# Mutating a nanobody against a Moraxella osloensis DUF2958 protein

The surface covered by this nanobody lies on a DUF2958 domain-containing protein from Moraxella osloensis. It consists of strands, their neighbouring loops and a little helix, and mixes aromatic, aliphatic and acidic side chains.

Target sequence: MKNSAYVPPRQLNALTEEQKAKIDEIFDTMPKTYEQDGLGDEAVAHLHYMVETPNGYTCHWFITEKDMEEPQYQAFGLVRLHNWPSELGYISLVELCEIDSMKLDLDFKPTTLSQIYATYLNAA

Starting nanobody: EVQLVESGGGLVQAGGSLRLSCAASGSIANANLLGWYRQAPGKQRVVVASIDFQGRIRYSNSVKGRFTISRDNAKNTVYLQMNSLKPEDTAVYYCWLFFFDEGDYWGQGTQVTVSS

Backbone model:
Amino acid sequence: MKNSAYVPPRQLNALTEEQKAKIDEIFDTMPKTYEQDGLGDEAVAHLHYMVETPNGYTCHWFITEKDMEEPQYQAFGLVRLHNWPSELGYISLVELCEIDSMKLDLDFKPTTLSQIYATYLNAA
Amino acid sequence: EVQLVESGGGLVQAGGSLRLSCAASGSIANANLLGWYRQAPGKQRVVVASIDFQGRIRYSNSVKGRFTISRDNAKNTVYLQMNSLKPEDTAVYYCWLFFFDEGDYWGQGTQVTVSS
């Protein structure tokens, strides 16, 4: 697969060929930096990385745009860490995949930021 | 296990400054988040400032522009420079480290009292 560097190493060996192809397609077709400027909360996240922690928090990275160039040091998206309010910012996918407990959410579907706020970040 | 010890608290007049330090018994370089919380009497402990694993710094709105968080990995120390202090800043300030795989580590807290 072309994008193995952006799959957490612990998951990479367990991916099916269908899952590898799906991940490569997402990277091939997702917006690059600035391509969703002006959409505000209607911008779409295409990837979801997460960490489930021992104290019950789930940390989230929702990626709306990939970096214009490789490696993916400055992707962009919405971050929720610990119990802090979420924040938009640049995200290094290279650095995310260095975290041992990181997971790429294989069930994630393209979702607007407004829906992410209402669902993932406003969980009951 | 990491132990955290805060210092630098005390009594100060409004408009004054204090610098808090937090010495860690282990390396802070591997913490995924680190920072400062505070707890005013009768209130919940709330975040004041943090640094994440990518170096991104974040402040609560009540302290933005007045407080500065920093770290010295070689000394395993986290700092909070507090300027233009207000009576509303009166609280116990807690140093905090967070590891994705281990959870939270807290200091014992240091009292900051700002008199009018």

All structures and binding effects here are model predictions, not experimental findings. Numbering is sequential along each chain rather than by an antibody scheme. Mutations are always in the binder, and each design was made from the running best, initially the starting nanobody.

## R56K/F100P

The predicted call for R56K/F100P was that binding went sharply down. Binder R56, in CDR2, had hydrogen-bonded to the backbone of target Y90, while F100, in CDR3, lay against target V51, C59, W61 and I99. The mutant could not be placed reliably. Losing a large ring from that hydrophobic patch was a plausible cause, although the lysine may have contributed.

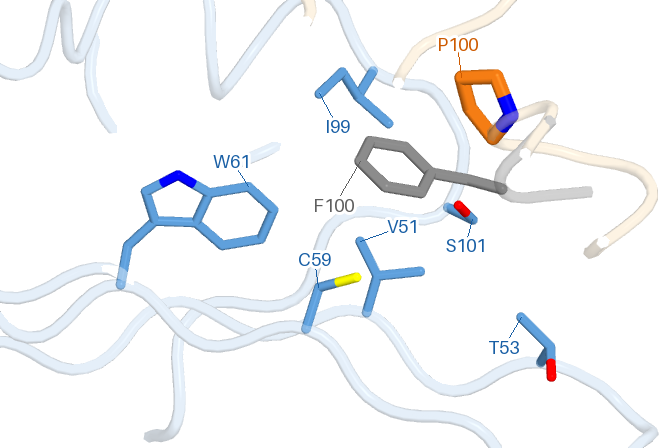
F100P near target V51, C59, W61 and I99, with the old side chain gray, the new one orange and target residues blue. Dashes in these pictures mark polar contacts in a single prediction; only those that persist from model to model count as bonds in the text.

## L33G/L34M

Relative to the running best, L33G/L34M in CDR1 was likely detrimental to binding. Binder L33 had rested on target L81, whereas L34 had no consistent contact. Glycine removes a side chain and loosens the backbone, but with paired mutations and an uncertain binding position, the cause stayed open.

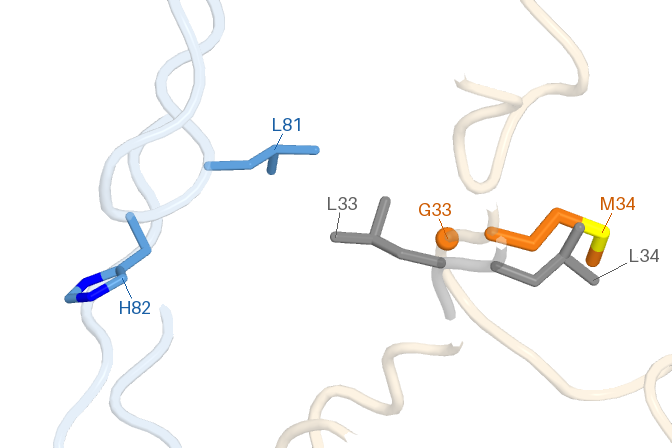
L33G/L34M near target L81 and H82.

## R58N

Following R58N, the modelled complex was less stable. This CDR2 arginine had leaned on target W84, hydrogen-bonded to the P85 backbone and formed a salt bridge with E87. Asparagine is shorter and uncharged, which may have mattered in this background, where no dependable binding arrangement emerged.

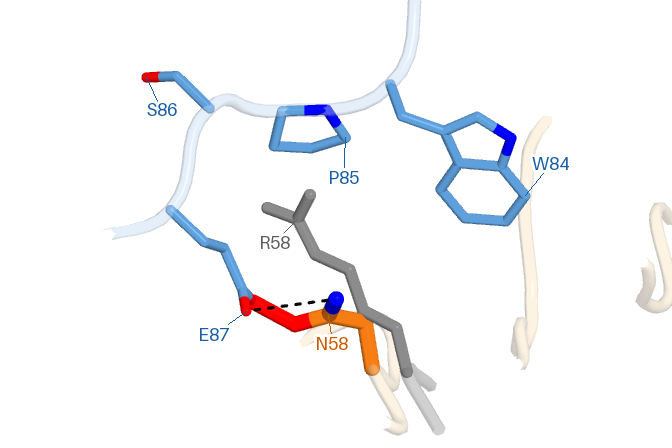
R58N near target W84, P85 and E87.

## N30R

For N30R, predicted binding was flat. Neither residue at this CDR1 position touched the target consistently. Elsewhere, binder D101 lost both its hydrogen bond to target S101 and its unfavourable proximity to target D100.

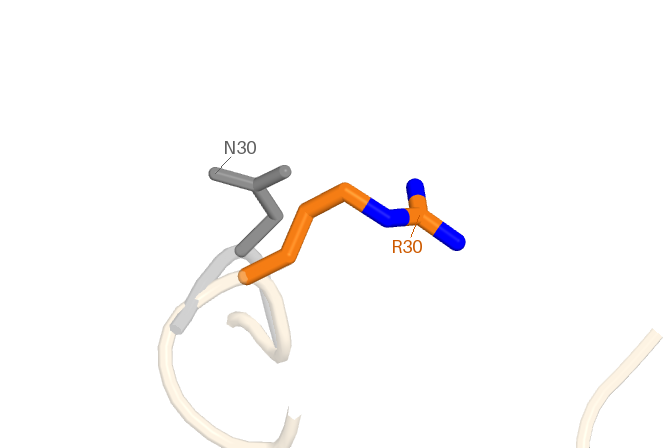
N30R, with no target residue close enough to draw.

## E102S

E102S was likely neutral for binding. Glutamate and serine both merely grazed target P54, suggesting that this CDR3 position was peripheral. Binder D101 again lost its hydrogen bond to target S101 without evident cost.

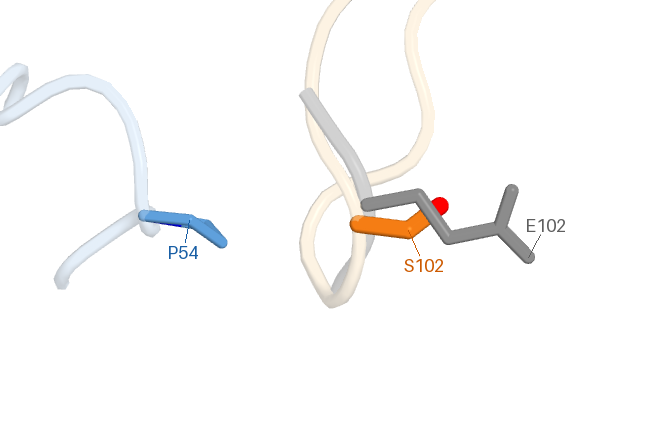
E102S near target P54.

## S50A

After S50A, the complex was predicted to be about equally stable. Alanine, like the CDR2 serine it replaced, sat against target W84. Binder L33 and W96 also reached that ring, and framework Y37 gained a hydrogen bond to target H82. These extra contacts brought no clear benefit, and the starting design remained the running best.

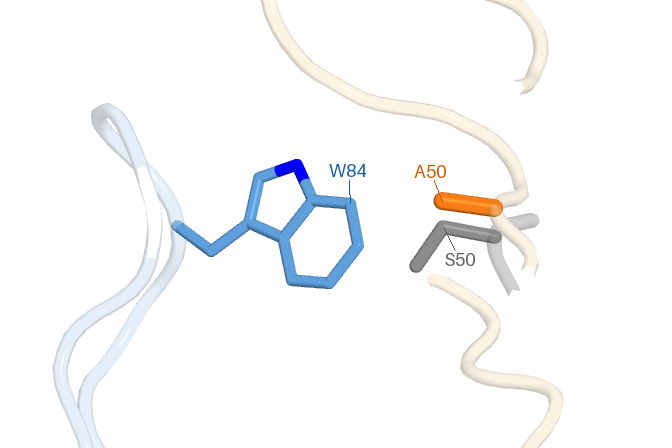
S50A near target W84.

## S50A/D52E

With S50A/D52E, predicted binding went up. In CDR2, D52 had touched target L81. The longer glutamate reached W84 as well, despite approaching the like-charged target E87. The gains seen with S50A recurred, while binder F100 lost touch with target C59.

Because S50A alone was neutral, the comparison pointed to D52E, at least alongside alanine, perhaps through its extra methylene. Both mutations entered the running best.

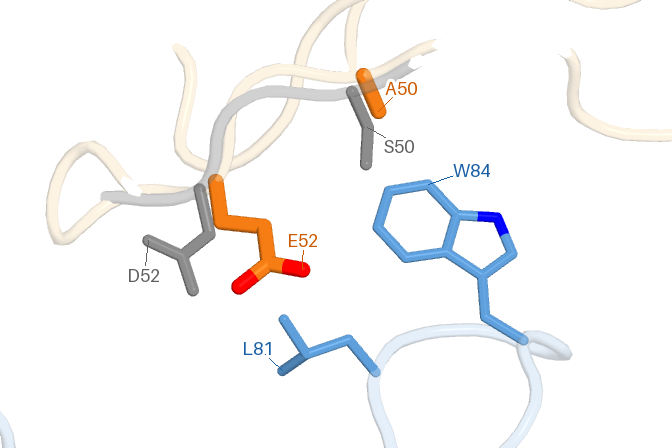
S50A/D52E near target L81 and W84.

## F53G

F53G was likely very detrimental to binding. The CDR2 phenylalanine had covered target W61, L96 and I99, and glycine kept no lasting contact. Binder F100 regained target C59, but binder L33 left target W84. The loss probably reflected the uncovering of a hydrophobic patch.

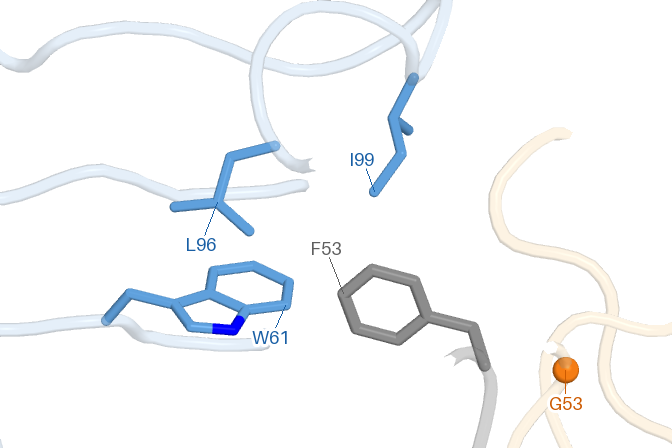
F53G near target W61, L96 and I99.

## F100H

Following F100H, the modelled complex was much less stable, and the binder's position became uncertain. Phenylalanine had nestled against target V51, W61 and I99. Histidine is also aromatic, but it is smaller, and its nitrogens are costly to bury without partners. Together with the earlier proline design, this suggested a need for a large nonpolar side chain.

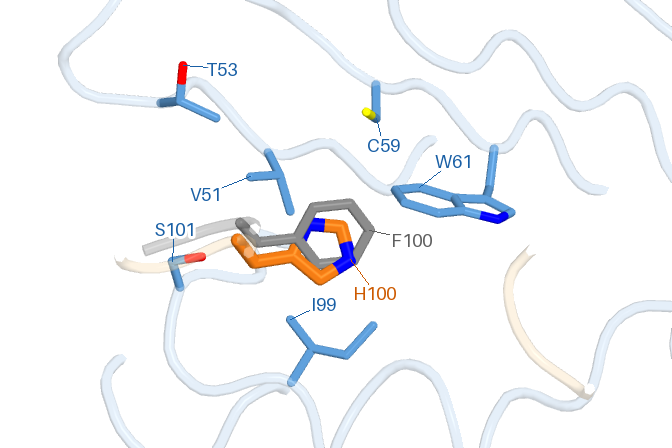
F100H near target V51, W61 and I99.

## D101N/D104L

The prediction for D101N/D104L in CDR3 was that binding went down. N101 escaped the repulsion from target D100 but only brushed P54 and S101, losing the hydrogen bond to the latter. L104 traded hydrogen bonds to target N55 and H82 for packing against Y57.

Binder F98 gained target Y57 and C59, while binder Y37 and W96 left H82. The lost polar contacts may have outweighed the new packing, though neither mutation was isolated.

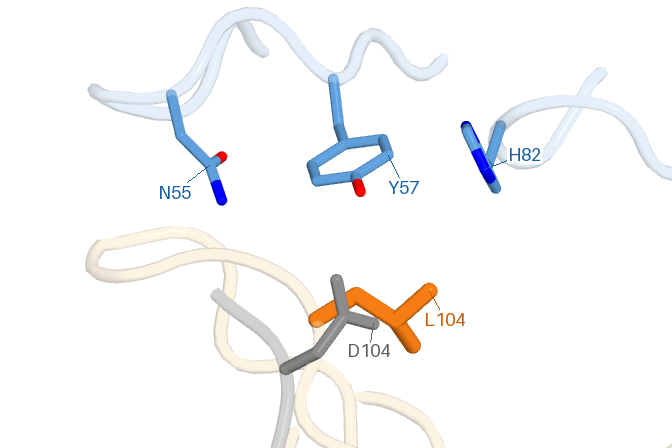
D104L near target N55, Y57 and H82.

## E52Q

Relative to the running best, E52Q was likely neutral. Glutamine kept the packing against target L81 and W84 while removing the like-charge encounter with E87. Side-chain reach therefore seemed to matter more than charge, and E52 stayed.

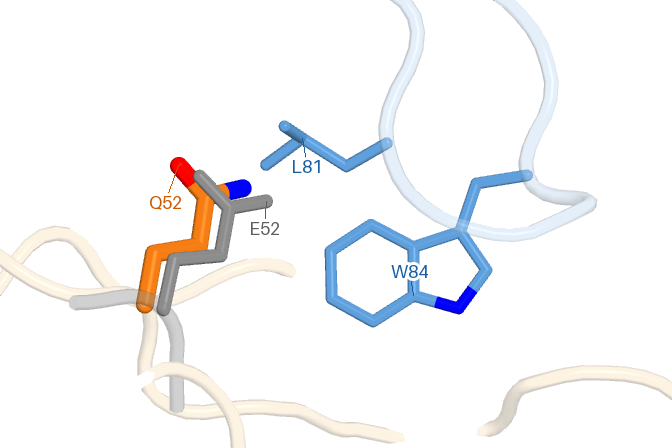
E52Q near target L81 and W84.

## L33P

After L33P, the complex was predicted to be far less stable. Leucine had spanned target L81 and W84, but proline touched only L81. Binder E52 lost target L81, and binder Y37 and W96 lost H82. New contacts from binder R56, R58 and F98 did not compensate. Proline's short reach and constrained backbone may have disturbed the fit around CDR1.

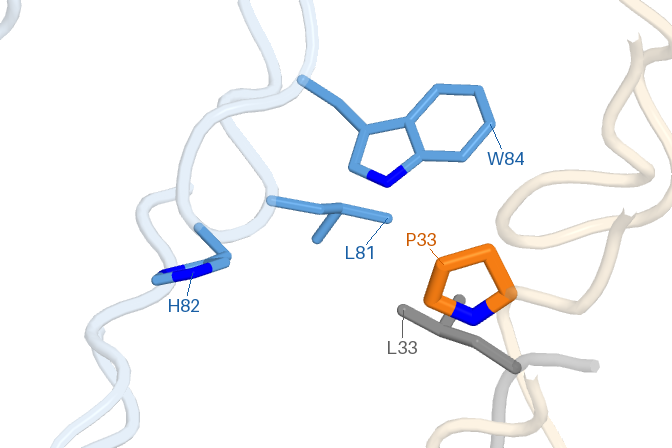
L33P near target L81, H82 and W84.

## F98L

For F98L, predicted binding went up. This CDR3 phenylalanine had touched target T53 and H82, whereas leucine touched T53 and Y57. Its neighbours shifted too: binder Y37, W96 and D104 let go of target H82, W96 and D104 engaged Y57, and F100 recovered C59. The smaller side chain apparently let the loop settle against the tyrosine. F98L joined the running best.

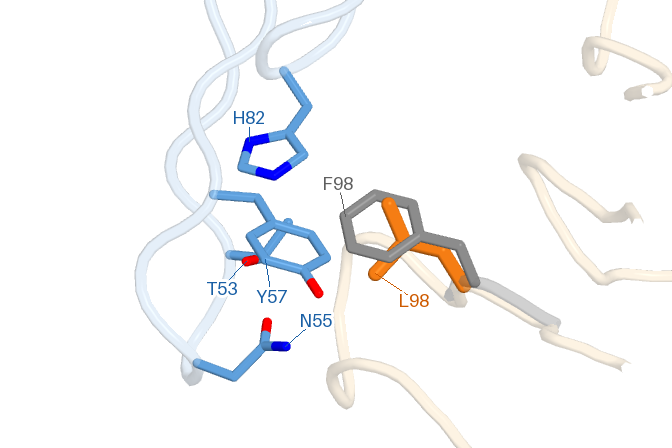
F98L near target T53, Y57 and H82.

## E52F/D104N

E52F/D104N was likely strongly detrimental to binding. F52 touched target W84 as well as L81, but binder W96 lost both Y57 and W84. N104 kept a hydrogen bond to target Y57, losing its packing there and the bond to N55. Binder R56 and D101 gained contacts nearby. Crowding by the new ring or weaker polar anchoring could each have been responsible.

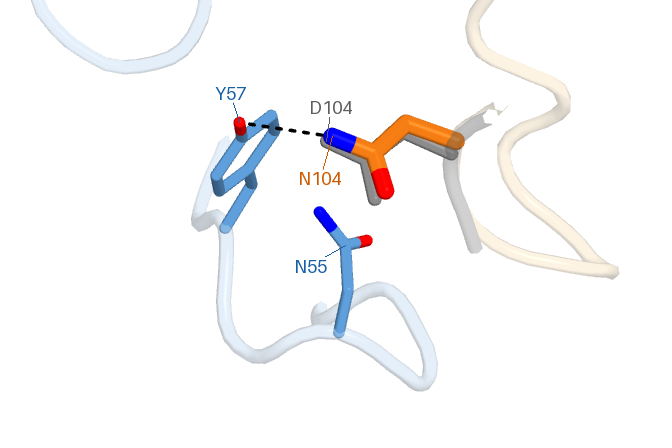
D104N near target N55 and Y57.

## D104P

Following D104P, the modelled complex was less stable. Proline still lay against target N55 and Y57 but could not reproduce aspartate's hydrogen bonds. Binder L98 lost target T53 and D101 lost its bond to the S101 backbone, although Y37 gained one to N83. Every design replacing D104 lost the N55 bond, suggesting that it was useful.

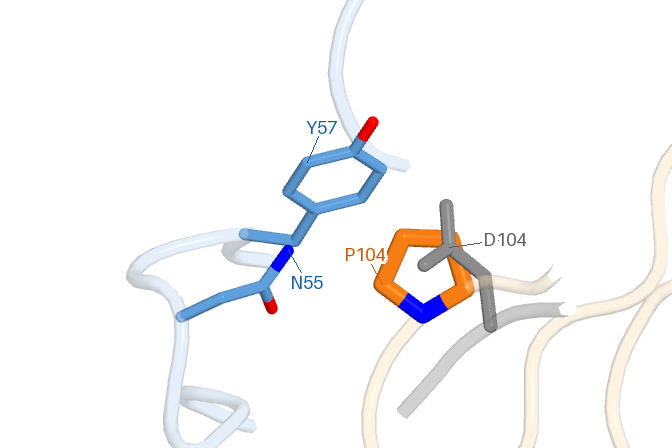
D104P near target N55 and Y57.

## N30R/R58N

The call for N30R/R58N was that predicted binding stayed flat. R30 again made no regular contact. N58 gave up arginine's contacts with target W84 and P85 and replaced the E87 salt bridge with a hydrogen bond. Binder E52 also ceased to crowd E87.

R58N had been harmful earlier, so the arginine's value evidently depended on context. The contacts did not establish whether R30 or the accumulated mutations made the difference. Neither mutation was kept.

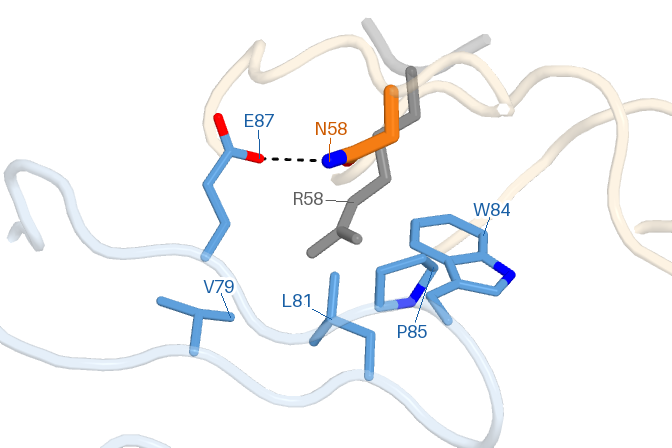
R58N near target W84, P85 and E87.

## L33M/E102D

L33M/E102D was likely beneficial for binding. Methionine spanned target L81 and W84 as leucine had, and aspartate still only skimmed P54. Elsewhere, binder E52 gained packing against target W84, Q54 against S92, and D101 hydrogen-bonded to the target D100 backbone. Flexible methionine may have eased the fit, but neither mutation could be credited alone. Both were carried forward.

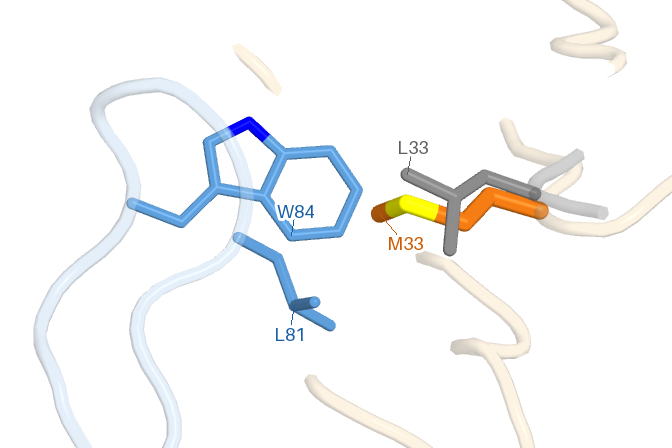
L33M near target L81 and W84.

## The final design

The best design overall carried L33M/S50A/D52E/F98L/E102D. It was predicted to bind far better than the start, with a confidently modelled interface.

Final nanobody: EVQLVESGGGLVQAGGSLRLSCAASGSIANANMLGWYRQAPGKQRVVVAAIEFQGRIRYSNSVKGRFTISRDNAKNTVYLQMNSLKPEDTAVYYCWLLFFDDGDYWGQGTQVTVSS

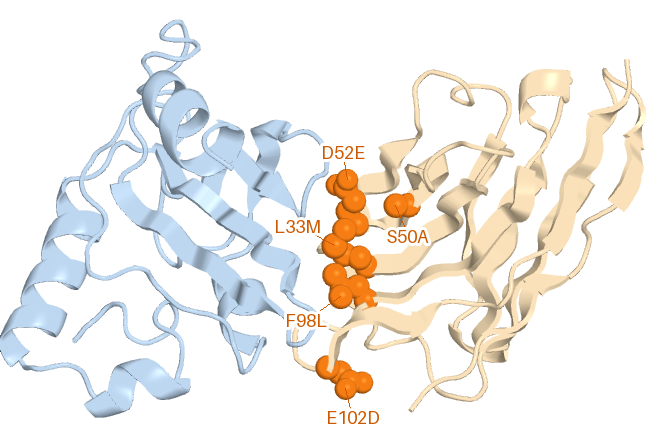
The final complex, with the target pale blue, the binder pale orange and side chains that differ from the start as orange spheres.

## What this target wants from a binder

The predictions favour large nonpolar rings at binder positions 53 and 100, covering the target patch formed by V51, C59, W61, L96 and I99. Glycine at 53 and histidine at 100 were both very costly.

Around target L81 and W84, they favour leucine or methionine at binder 33 and, with alanine at 50, glutamate or glutamine at 52. Binder Y37, V47 and W96 completed the packing around W84, though they were never varied. Arginine at 58 complemented target E87 but was not always needed.

Near target N55 and Y57, the predictions favour leucine over phenylalanine at binder 98 and a hydrogen-bonding aspartate at 104. They argue against proline at 33 or 104. Glycine at 33, proline at 100 and phenylalanine at 52 remain suspect, having appeared only in unfavourable pairs. Removing a like-charge encounter did not by itself improve predicted binding, and neither did single mutations at the peripheral positions 30 and 102.